# Mutating a minibinder against PtsN

The target was the PTS IIA-like nitrogen-regulatory protein PtsN from Gammaproteobacteria.

Target sequence: MKLQDILTEDCTSCAVPLSSKKKILEQICSIATSHIPEHSTFELLQSLLAREKMGSTGIGNGIAIPHGRLTGTNQVVAVLMTTEQPVAFDAIDNRAVDIFVALFVPEDCCKDHLSTLQSIAKLLSNKQINKKIRKCTSNHELYELINQAE

Starting binder, the first template: SAEEERNLAELESRYDFVLEQIKKVEAEGGDDAKERAKFWKNVFIMLFSDIIIYLPGPERVLSRIDEYAEKIKKHIESQ

This is the structural model for those sequences.
Amino acid sequence: MKLQDILTEDCTSCAVPLSSKKKILEQICSIATSHIPEHSTFELLQSLLAREKMGSTGIGNGIAIPHGRLTGTNQVVAVLMTTEQPVAFDAIDNRAVDIFVALFVPEDCCKDHLSTLQSIAKLLSNKQINKKIRKCTSNHELYELINQAE
Amino acid sequence: SAEEERNLAELESRYDFVLEQIKKVEAEGGDDAKERAKFWKNVFIMLFSDIIIYLPGPERVLSRIDEYAEKIKKHIESQ
């Protein structure tokens, strides 16, 4: 599954002025919660933290793909967020992160979510796309960029 | 076990994919080729953490993960 197949504009948040890992994860959950009525914002946060404890989802070059598994859901929800300034996120390359693609996946879709993570990583491996993402100044512009990135 | 063999096959598939991306980056070249290749190594590290969640008895899969991670590292360093 590709990011553009999952992402909605109301889950796209451009150039947010957040400066800590905790606040970023909390805001991601706050954005996602209207799409995941089965879970509280706290439960969403716990799912992201549980995965993060197993190994960093900051994959380098200012990019993180925080993700978590949820019981009792049947669809994947994505949140795309960029920050005004890079934020310490315990990334594998020890660099601060300014591009976040968060993913909430049904617990029973294990194989499919690895393919989705792989697809997102491939998209974000493209330096020209990352440059365009960082230049976006509105949620709509950022959403349209991803929707057309095919 | 059958589940362990499925997880080893999934790990190998993700290793092959990552190595293919690294080779593509190296063929494209450029001053940042090693940095772009290291991005893919980090992707592999993230993906293996997700794979181990599904294991009964993870020691063999963890050993294979370490082996693949070392192979990727040595490949990048040799370029």
């Amino acid at each position: 599954m590709k990011l553009q197949d999952i992402l909605t504009e109301d889950c796209t948040s451009c150039a947010v002025p957040l400066s800590s890992k905790k606040k970023i994860l909390e805001q991601i959950c706050s954005i996602a919660t209207s799409h995941i009525p089965e879970h509280s914002t706290f439960e969403l946060l716990q799912s992201l933290l549980a995965r993060e404890k197993m190994g960093s989802t900051g994959i380098g070059n200012g990019i993180a793909i925080p993700h978590g598994r949820l019981t009792g859901t049947n669809q994947v929800v994505a949140v795309l967020m960029t920050t005004e300034q890079p934020v310490a996120f315990d990334a594998i390359d020890n660099r601060a992160v300014d591009i976040f693609v968060a993913l909430f996946v049904p617990e029973d879709c294990c194989k499919d979510h690895l393919s989705t993570l792989q697809s997102i990583a491939k998209l974000l491996s493209n330096k020209q796309i990352n440059k365009k993402i960082r230049k976006c100044t509105s949620n709509h512009e950022l959403y349209e960029l991803i929707n057309q990135a095919e | 076990s059958a589940e362990e063999e499925r997880n080893l096959a999934e790990l190998e598939s993700r290793y092959d994919f990552v190595l293919e991306q690294i080779k593509k980056v190296e063929a494209e070249g450029g001053d940042d080729a090693k940095e772009r290749a290291k991005f893919w190594k980090n992707v592999f590290i993230m993906l293996f953490s997700d794979i181990i969640i599904y294991l009964p008895g993870p020691e063999r899969v963890l050993s294979r993960i370490d082996e693949y991670a070392e192979k990727i590292k040595k490949h990048i360093e040799s370029q």

Nothing was measured in a lab, so every structure and outcome below is a computed prediction.

## 1. W40→Q and N42→A

Both mutations fell in the binder's second helix, where W40 lay against target A121, K122 and S125, while N42 touched target I59 and I92 and hydrogen-bonded to the I59 backbone. The calculation strongly disfavored the pair, and the template was unchanged. No reliable binding pose emerged. Losing the broad tryptophan ring was a plausible cause, but its effect could not be separated from that of losing the asparagine.

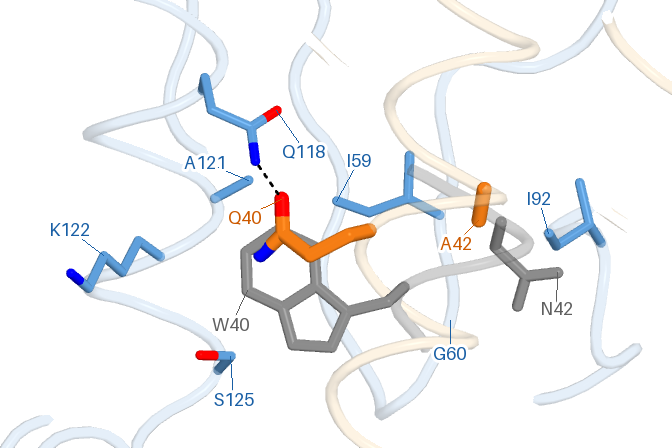
W40→Q and N42→A near target I59, I92, A121, K122 and S125, with old side chains in gray, new ones in orange and target residues in blue. Only one of the repeated predictions is pictured each time, with dashes for its possible hydrogen bonds; a bond that most other predictions lack is treated as absent in the text.

## 2. A9→G, F39→W and I53→P

Binder A9, in helix 1, had no steady partner. In helix 2, F39 contacted target I59, N61, I63 and S125, and I53 met target M54 and R69. The mutant was predicted to be tolerated, without gain, and was not kept. W39 additionally reached target G60, A121 and L124 and hydrogen-bonded to the G60 backbone, while P53 retained only M54. Better packing may have offset the cost of putting glycine and proline into helices.

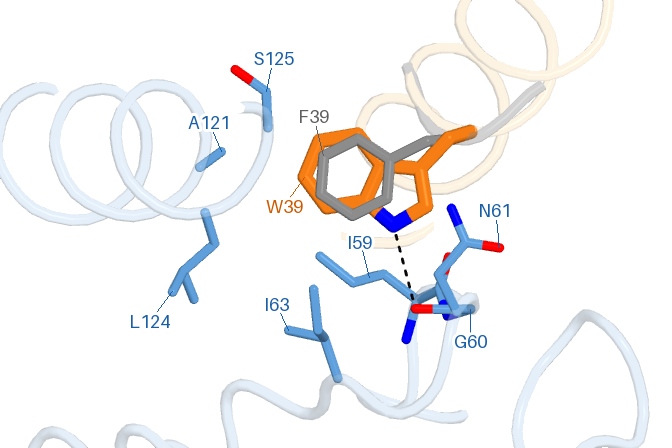
F39→W among target I59, G60, N61, I63, A121, L124 and S125.

## 3. R14→H, F17→Q and D50→Q

In binder helix 1, R14 touched target L114 and hydrogen-bonded to S115 and Q118, and F17 rested on that same Q118. D50, in helix 2, formed a salt bridge with target R51, hydrogen-bonded to H67 and touched L114. Predicted affinity decreased sharply, so the template stayed.

H14 kept only target L114, Q17 hydrogen-bonded to target Q118, and Q50 bonded to target H67 and H113. A neutral amide cannot replace a salt bridge, which may have mattered, although the helix 1 mutations could equally have been responsible.

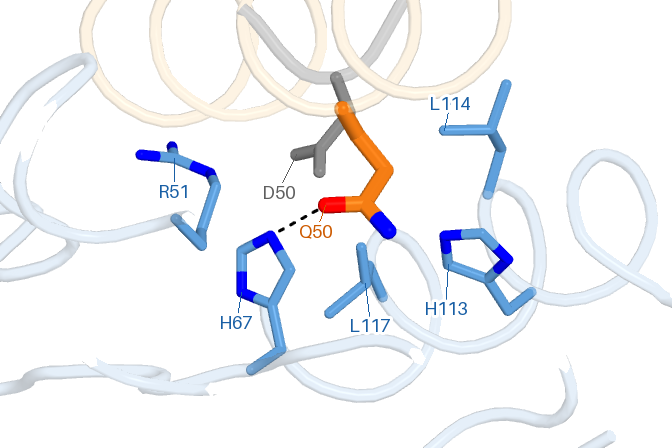
D50→Q with target R51, H67, H113, L114 and L117.

## 4. F39→T

This mutation removed the helix 2 ring that sat against target I59, N61, I63 and S125. It was predicted to diminish binding and was dropped. T39 still touched I59 and hydrogen-bonded to N61, but no longer reached I63 or S125. This partly hydrophobic patch apparently needed bulk that a small polar side chain could not supply, even with a new hydrogen bond.

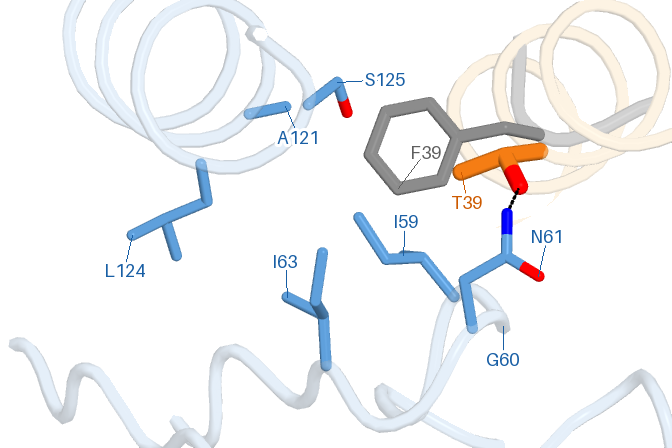
F39→T beside target I59, N61, I63 and S125.

## 5. R14→H, F17→Q and V43→W

Binder R14 and F17, which between them contacted target L114, S115 and Q118, were mutated again, now with V43, a helix 2 residue touching target A121. Predicted affinity was much lower, and the mutant was set aside. H14 only grazed the target, Q17 hydrogen-bonded to target Q118, and W43 spread over target L117, Q118 and A121. The overlap with mutant 3 cast suspicion on the helix 1 pair, though crowding by the tryptophan remained possible.

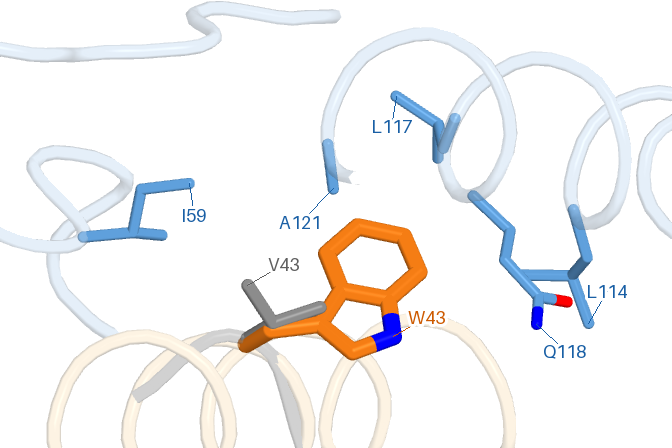
V43→W facing target L117, Q118 and A121.

## 6. N7→L, N42→Y and G57→V

Binder N7 in helix 1 and G57 in a loop had no stable target contacts, whereas N42 touched target I59 and I92 and bonded to the I59 backbone. The combination was favored by the calculation and became the template. Y42 gave up the hydrogen bond but lay across target I59, I92 and D93; L7 and V57 found no partners. Wider coverage of these target loops was a reasonable explanation, but no mutant isolated it.

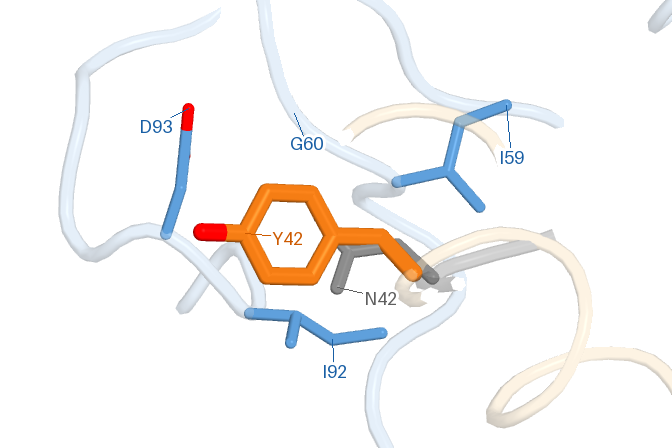
N42→Y with target I59, G60, I92 and D93.

## 7. K23→E and S49→Q

K23, in binder helix 1, made no lasting contact, and S49, in helix 2, only brushed target R51. Predicted affinity increased, and both mutations were carried forward. Q49 hydrogen-bonded to target R51 and leaned on M54, while E23 stayed out of contact. The longer glutamine probably spanned a gap that serine could not, although the charge reversal at position 23 may also have contributed.

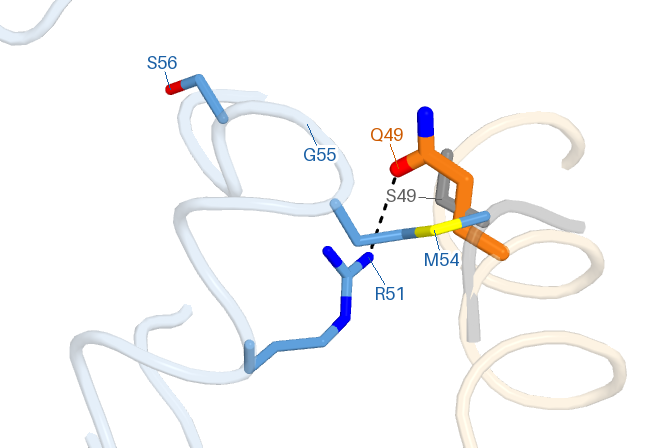
S49→Q near target R51, M54, G55 and S56.

## 8. Q21→W, K24→F and D50→W

In binder helix 1, Q21 lightly touched target K122, and K24 held a like charge close to it. Binder D50 still engaged target R51, H67 and L114. The three aromatics were predicted to be severely damaging and were discarded. The complex could not be modelled with confidence, so there were no dependable new contacts to read. One likely problem was a bulky ring replacing the small acid that paired with R51.

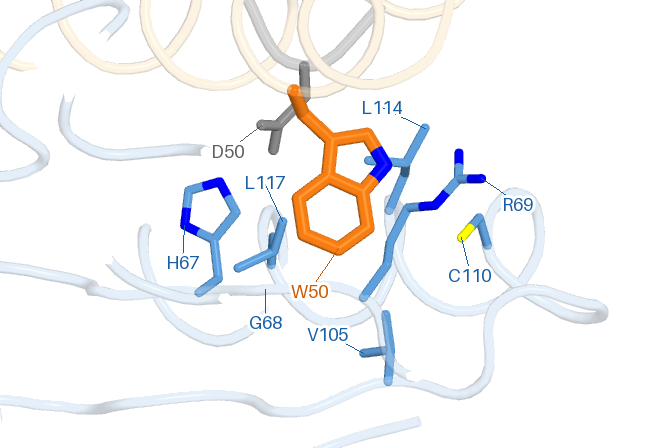
D50→W with target H67, G68, R69, L114 and L117.

## 9. M46→K and L47→A

Midway along binder helix 2, M46 nestled against target I59, I65 and H67, with its backbone hydrogen-bonded to R51. Its neighbor L47 touched target L117 and Q118. This mutant was heavily disfavored by the calculation and was not kept. Again, no trustworthy pose was found. Placing a charge among isoleucines and shortening the adjacent leucine could each have undermined the hydrophobic center of the interface.

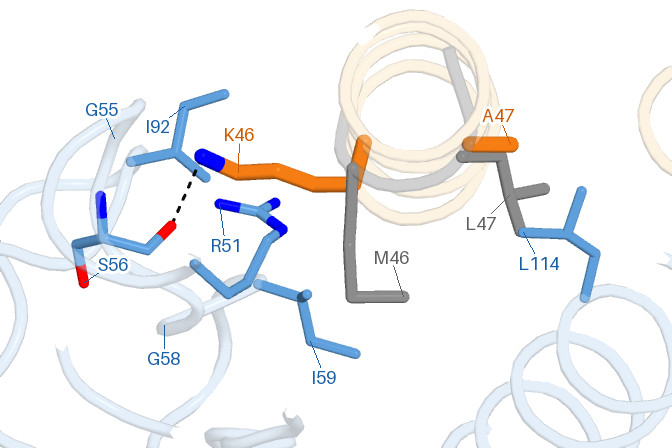
M46→K and L47→A with target R51, I59, I92 and L114.

## 10. E10→D and M46→Y

E10, in binder helix 1, touched target L114, and M46 occupied the site lined by target I59, I65 and H67. A large decrease in predicted affinity left the template as it was. D10 scarcely reached L114, yet Y46 contacted target R51, T57, I59, I65 and L117 and hydrogen-bonded to H67 and the I65 backbone.

Those gains did not explain the result. Binder R14, E35 and Q49 each lost an interaction, so the rigid ring may have shifted the fit, though the shorter acid at position 10 could have shared the blame.

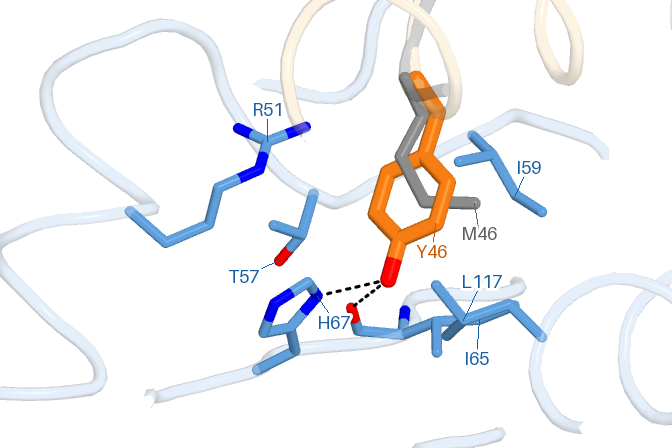
M46→Y among target R51, T57, I59, I65, H67 and L117.

## 11. I53→F

Near the end of binder helix 2, I53 lay against target R51 and M54. Phenylalanine left predicted affinity about the same, so isoleucine stayed. F53 kept both partners and added target A50, while binder E10 and D50 lost contact with target L114. The position seemed to have room for a ring without any net benefit from it.

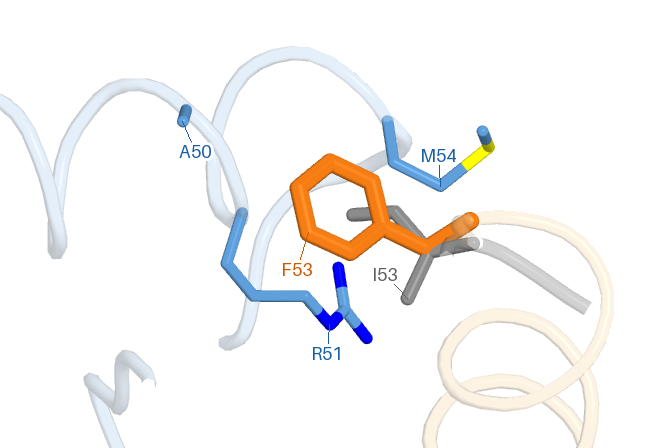
I53→F beside target A50, R51 and M54.

## 12. E35→R and Q49→E

In binder helix 2, E35 formed a salt bridge with target R95, and Q49 hydrogen-bonded to target R51 and touched M54. The pair was predicted to be tolerated but offered no advantage and was not adopted. R35 hydrogen-bonded to target N61, while E49 made a salt bridge with R51 and kept M54. One bridge may have compensated for the other, or neither mattered much.

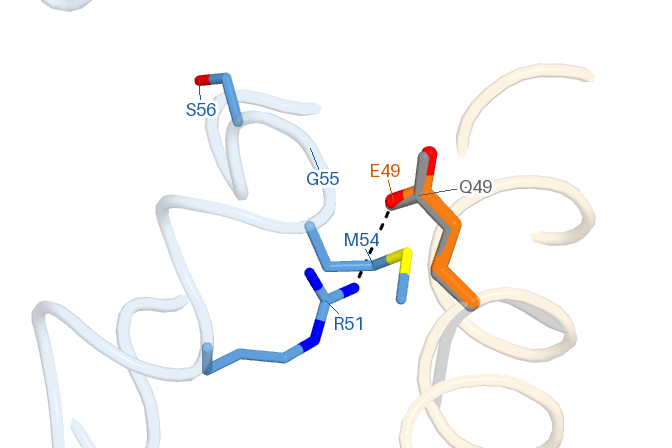
Q49→E near target R51, M54, G55 and S56.

## 13. F17→L and R36→G

Binder F17 rested on target Q118, and R36, in helix 2, made only glancing contact with target K127. Together the mutations were predicted to diminish binding greatly, and the template held. L17 still touched Q118 and G36 had no steady partner, so the contacts offered little explanation. Glycine may have destabilized the helix, or leucine may have been a poor substitute for the flat aromatic ring.

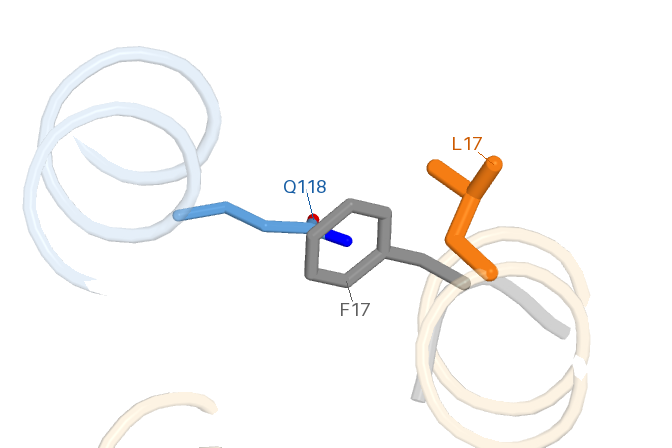
F17→L next to target Q118.

## 14. Y42→M and Y54→T

Of these two tyrosines in binder helix 2, Y42 covered target I59, I92 and D93, and Y54 touched target R69. The calculation neither favored nor disfavored the mutant, and both tyrosines were retained. M42 preserved the old contacts and added target G60, whereas T54 had no stable contact. This suggested that a flexible hydrophobic chain could serve at position 42 and that the R69 contact was dispensable.

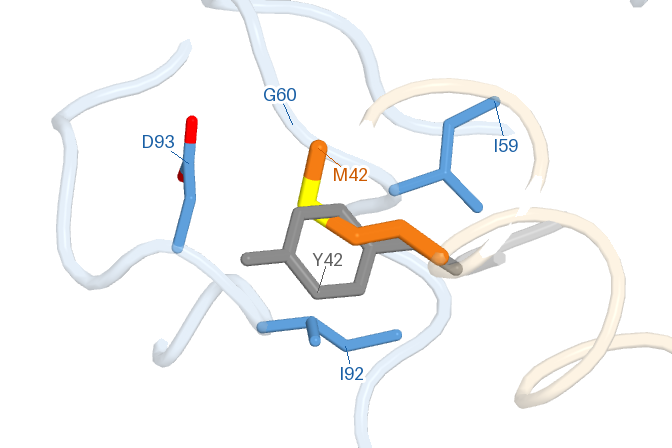
Y42→M with target I59, G60, I92 and D93.

## 15. F17→L and Q49→D

Leucine again replaced binder F17 over target Q118, this time with a mutation of Q49, the partner of target R51 and M54. Predicted affinity was far lower, and neither mutation was kept. L17 maintained its contact, but D49 only skimmed target R51, M54 and G55. Since glutamate had been tolerated there in mutant 12, short reach was a likelier problem than charge. F17→L, shared with mutant 13, was also a suspect.

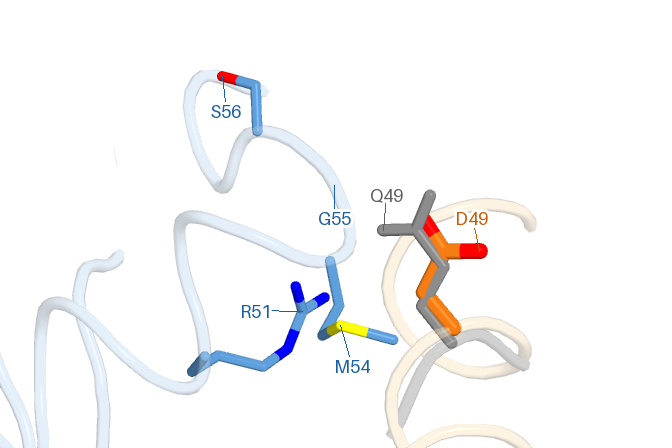
Q49→D near target R51, M54, G55 and S56.

## 16. L55→N

L55 sat in the binder loop just after helix 2, without a steady target contact. Asparagine was predicted to boost binding and entered the template. N55 had no regular partner either, but binder D50 gained a hydrogen bond to target H113. The effect was presumably indirect: asparagine often suits helix ends and turns, and it may have adjusted how helix 2 met the target.

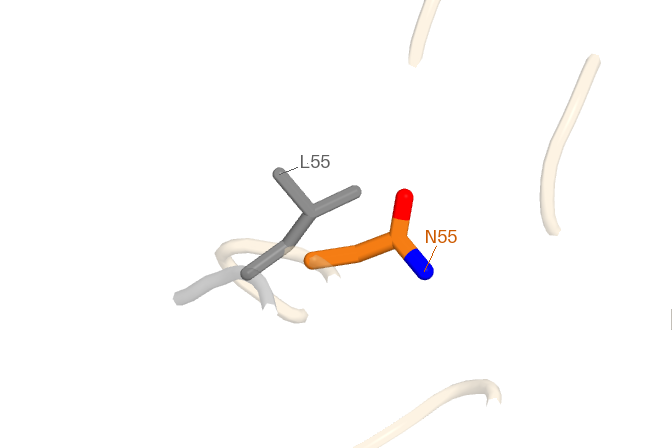
L55→N, with no target residue close enough to be drawn.

## 17. F17→M and R36→A

In the new template, binder F17 contacted target Q118 and K122, while R36 just reached target K127. The double mutation was predicted to be highly damaging and was rejected. M17 kept only Q118, and A36 made no steady contact. Alanine suits helices, so the glycine argument from mutant 13 did not apply. Loss of the ring was the likelier cause, although a role for R36 could not be excluded.

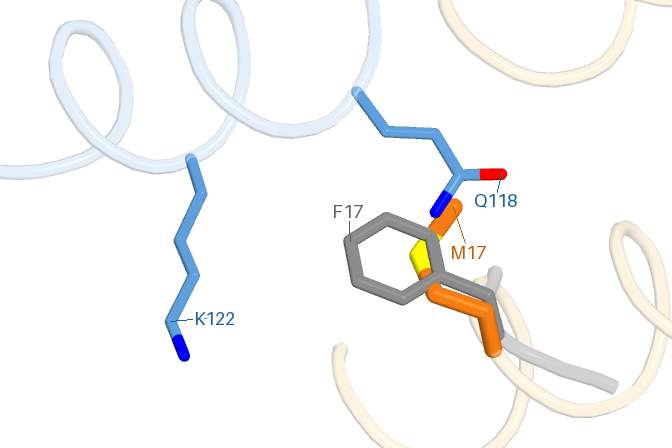
F17→M beside target Q118 and K122.

## 18. F17→W

Here binder F17, lying against target Q118 and K122, was mutated alone. Predicted affinity was essentially unchanged, and phenylalanine stayed. W17 preserved both contacts. Every mutant with glutamine, leucine or methionine here had fared far worse, which pointed to a need for an aromatic face against these long target side chains, with the caveat that all of them carried other mutations.

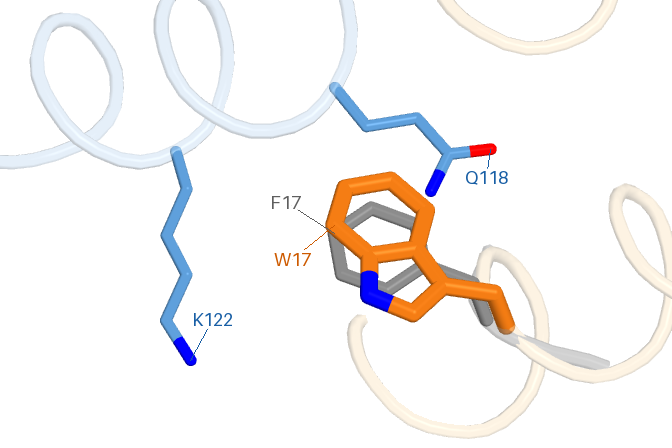
F17→W beside target Q118 and K122.

## What PtsN asked of a binder

The best design overall was mutant 16, which carried N7→L, K23→E, N42→Y, S49→Q, L55→N and G57→V. Its interface was modelled with confidence, and its predicted affinity was much higher than that of the starting binder.

Final sequence: SAEEERLLAELESRYDFVLEQIEKVEAEGGDDAKERAKFWKYVFIMLFQDIIIYNPVPERVLSRIDEYAEKIKKHIESQ

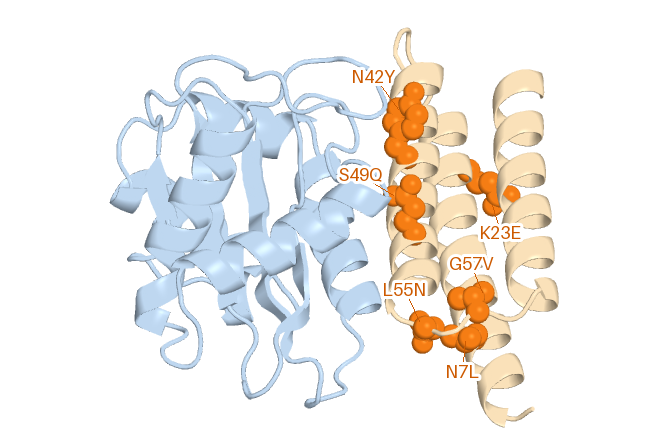
The whole final complex, with the target in pale blue, the binder in pale orange and side chains that differ from the start as orange spheres.

The predictions favored a largely hydrophobic face on binder helix 2. The clearest requirement was a large aromatic at position 39, against target I59 and I63. Combined mutants also supported keeping W40 over target A121 and K122, flexible M46 against target I59, I65 and H67, and L47 beside target L117. Either tyrosine or methionine served at binder position 42, near target I92.

Around target R51, the calculation favored polar partners: an aspartate at binder position 50, which also bonded to target H67 and H113, and glutamine or glutamate at 49. On binder helix 1, it favored an aromatic at 17, with R14 retained near target S115 and Q118. Asparagine was preferred to leucine at binder loop position 55, while positions 35, 53 and 54 appeared permissive.

The predictions argued against a small polar residue at binder position 39. Less certainly, because the mutations came in groups, they also argued against removing the ring at 17 or 40, placing lysine or tyrosine at 46, shortening 49 to aspartate, or replacing R36 or D50.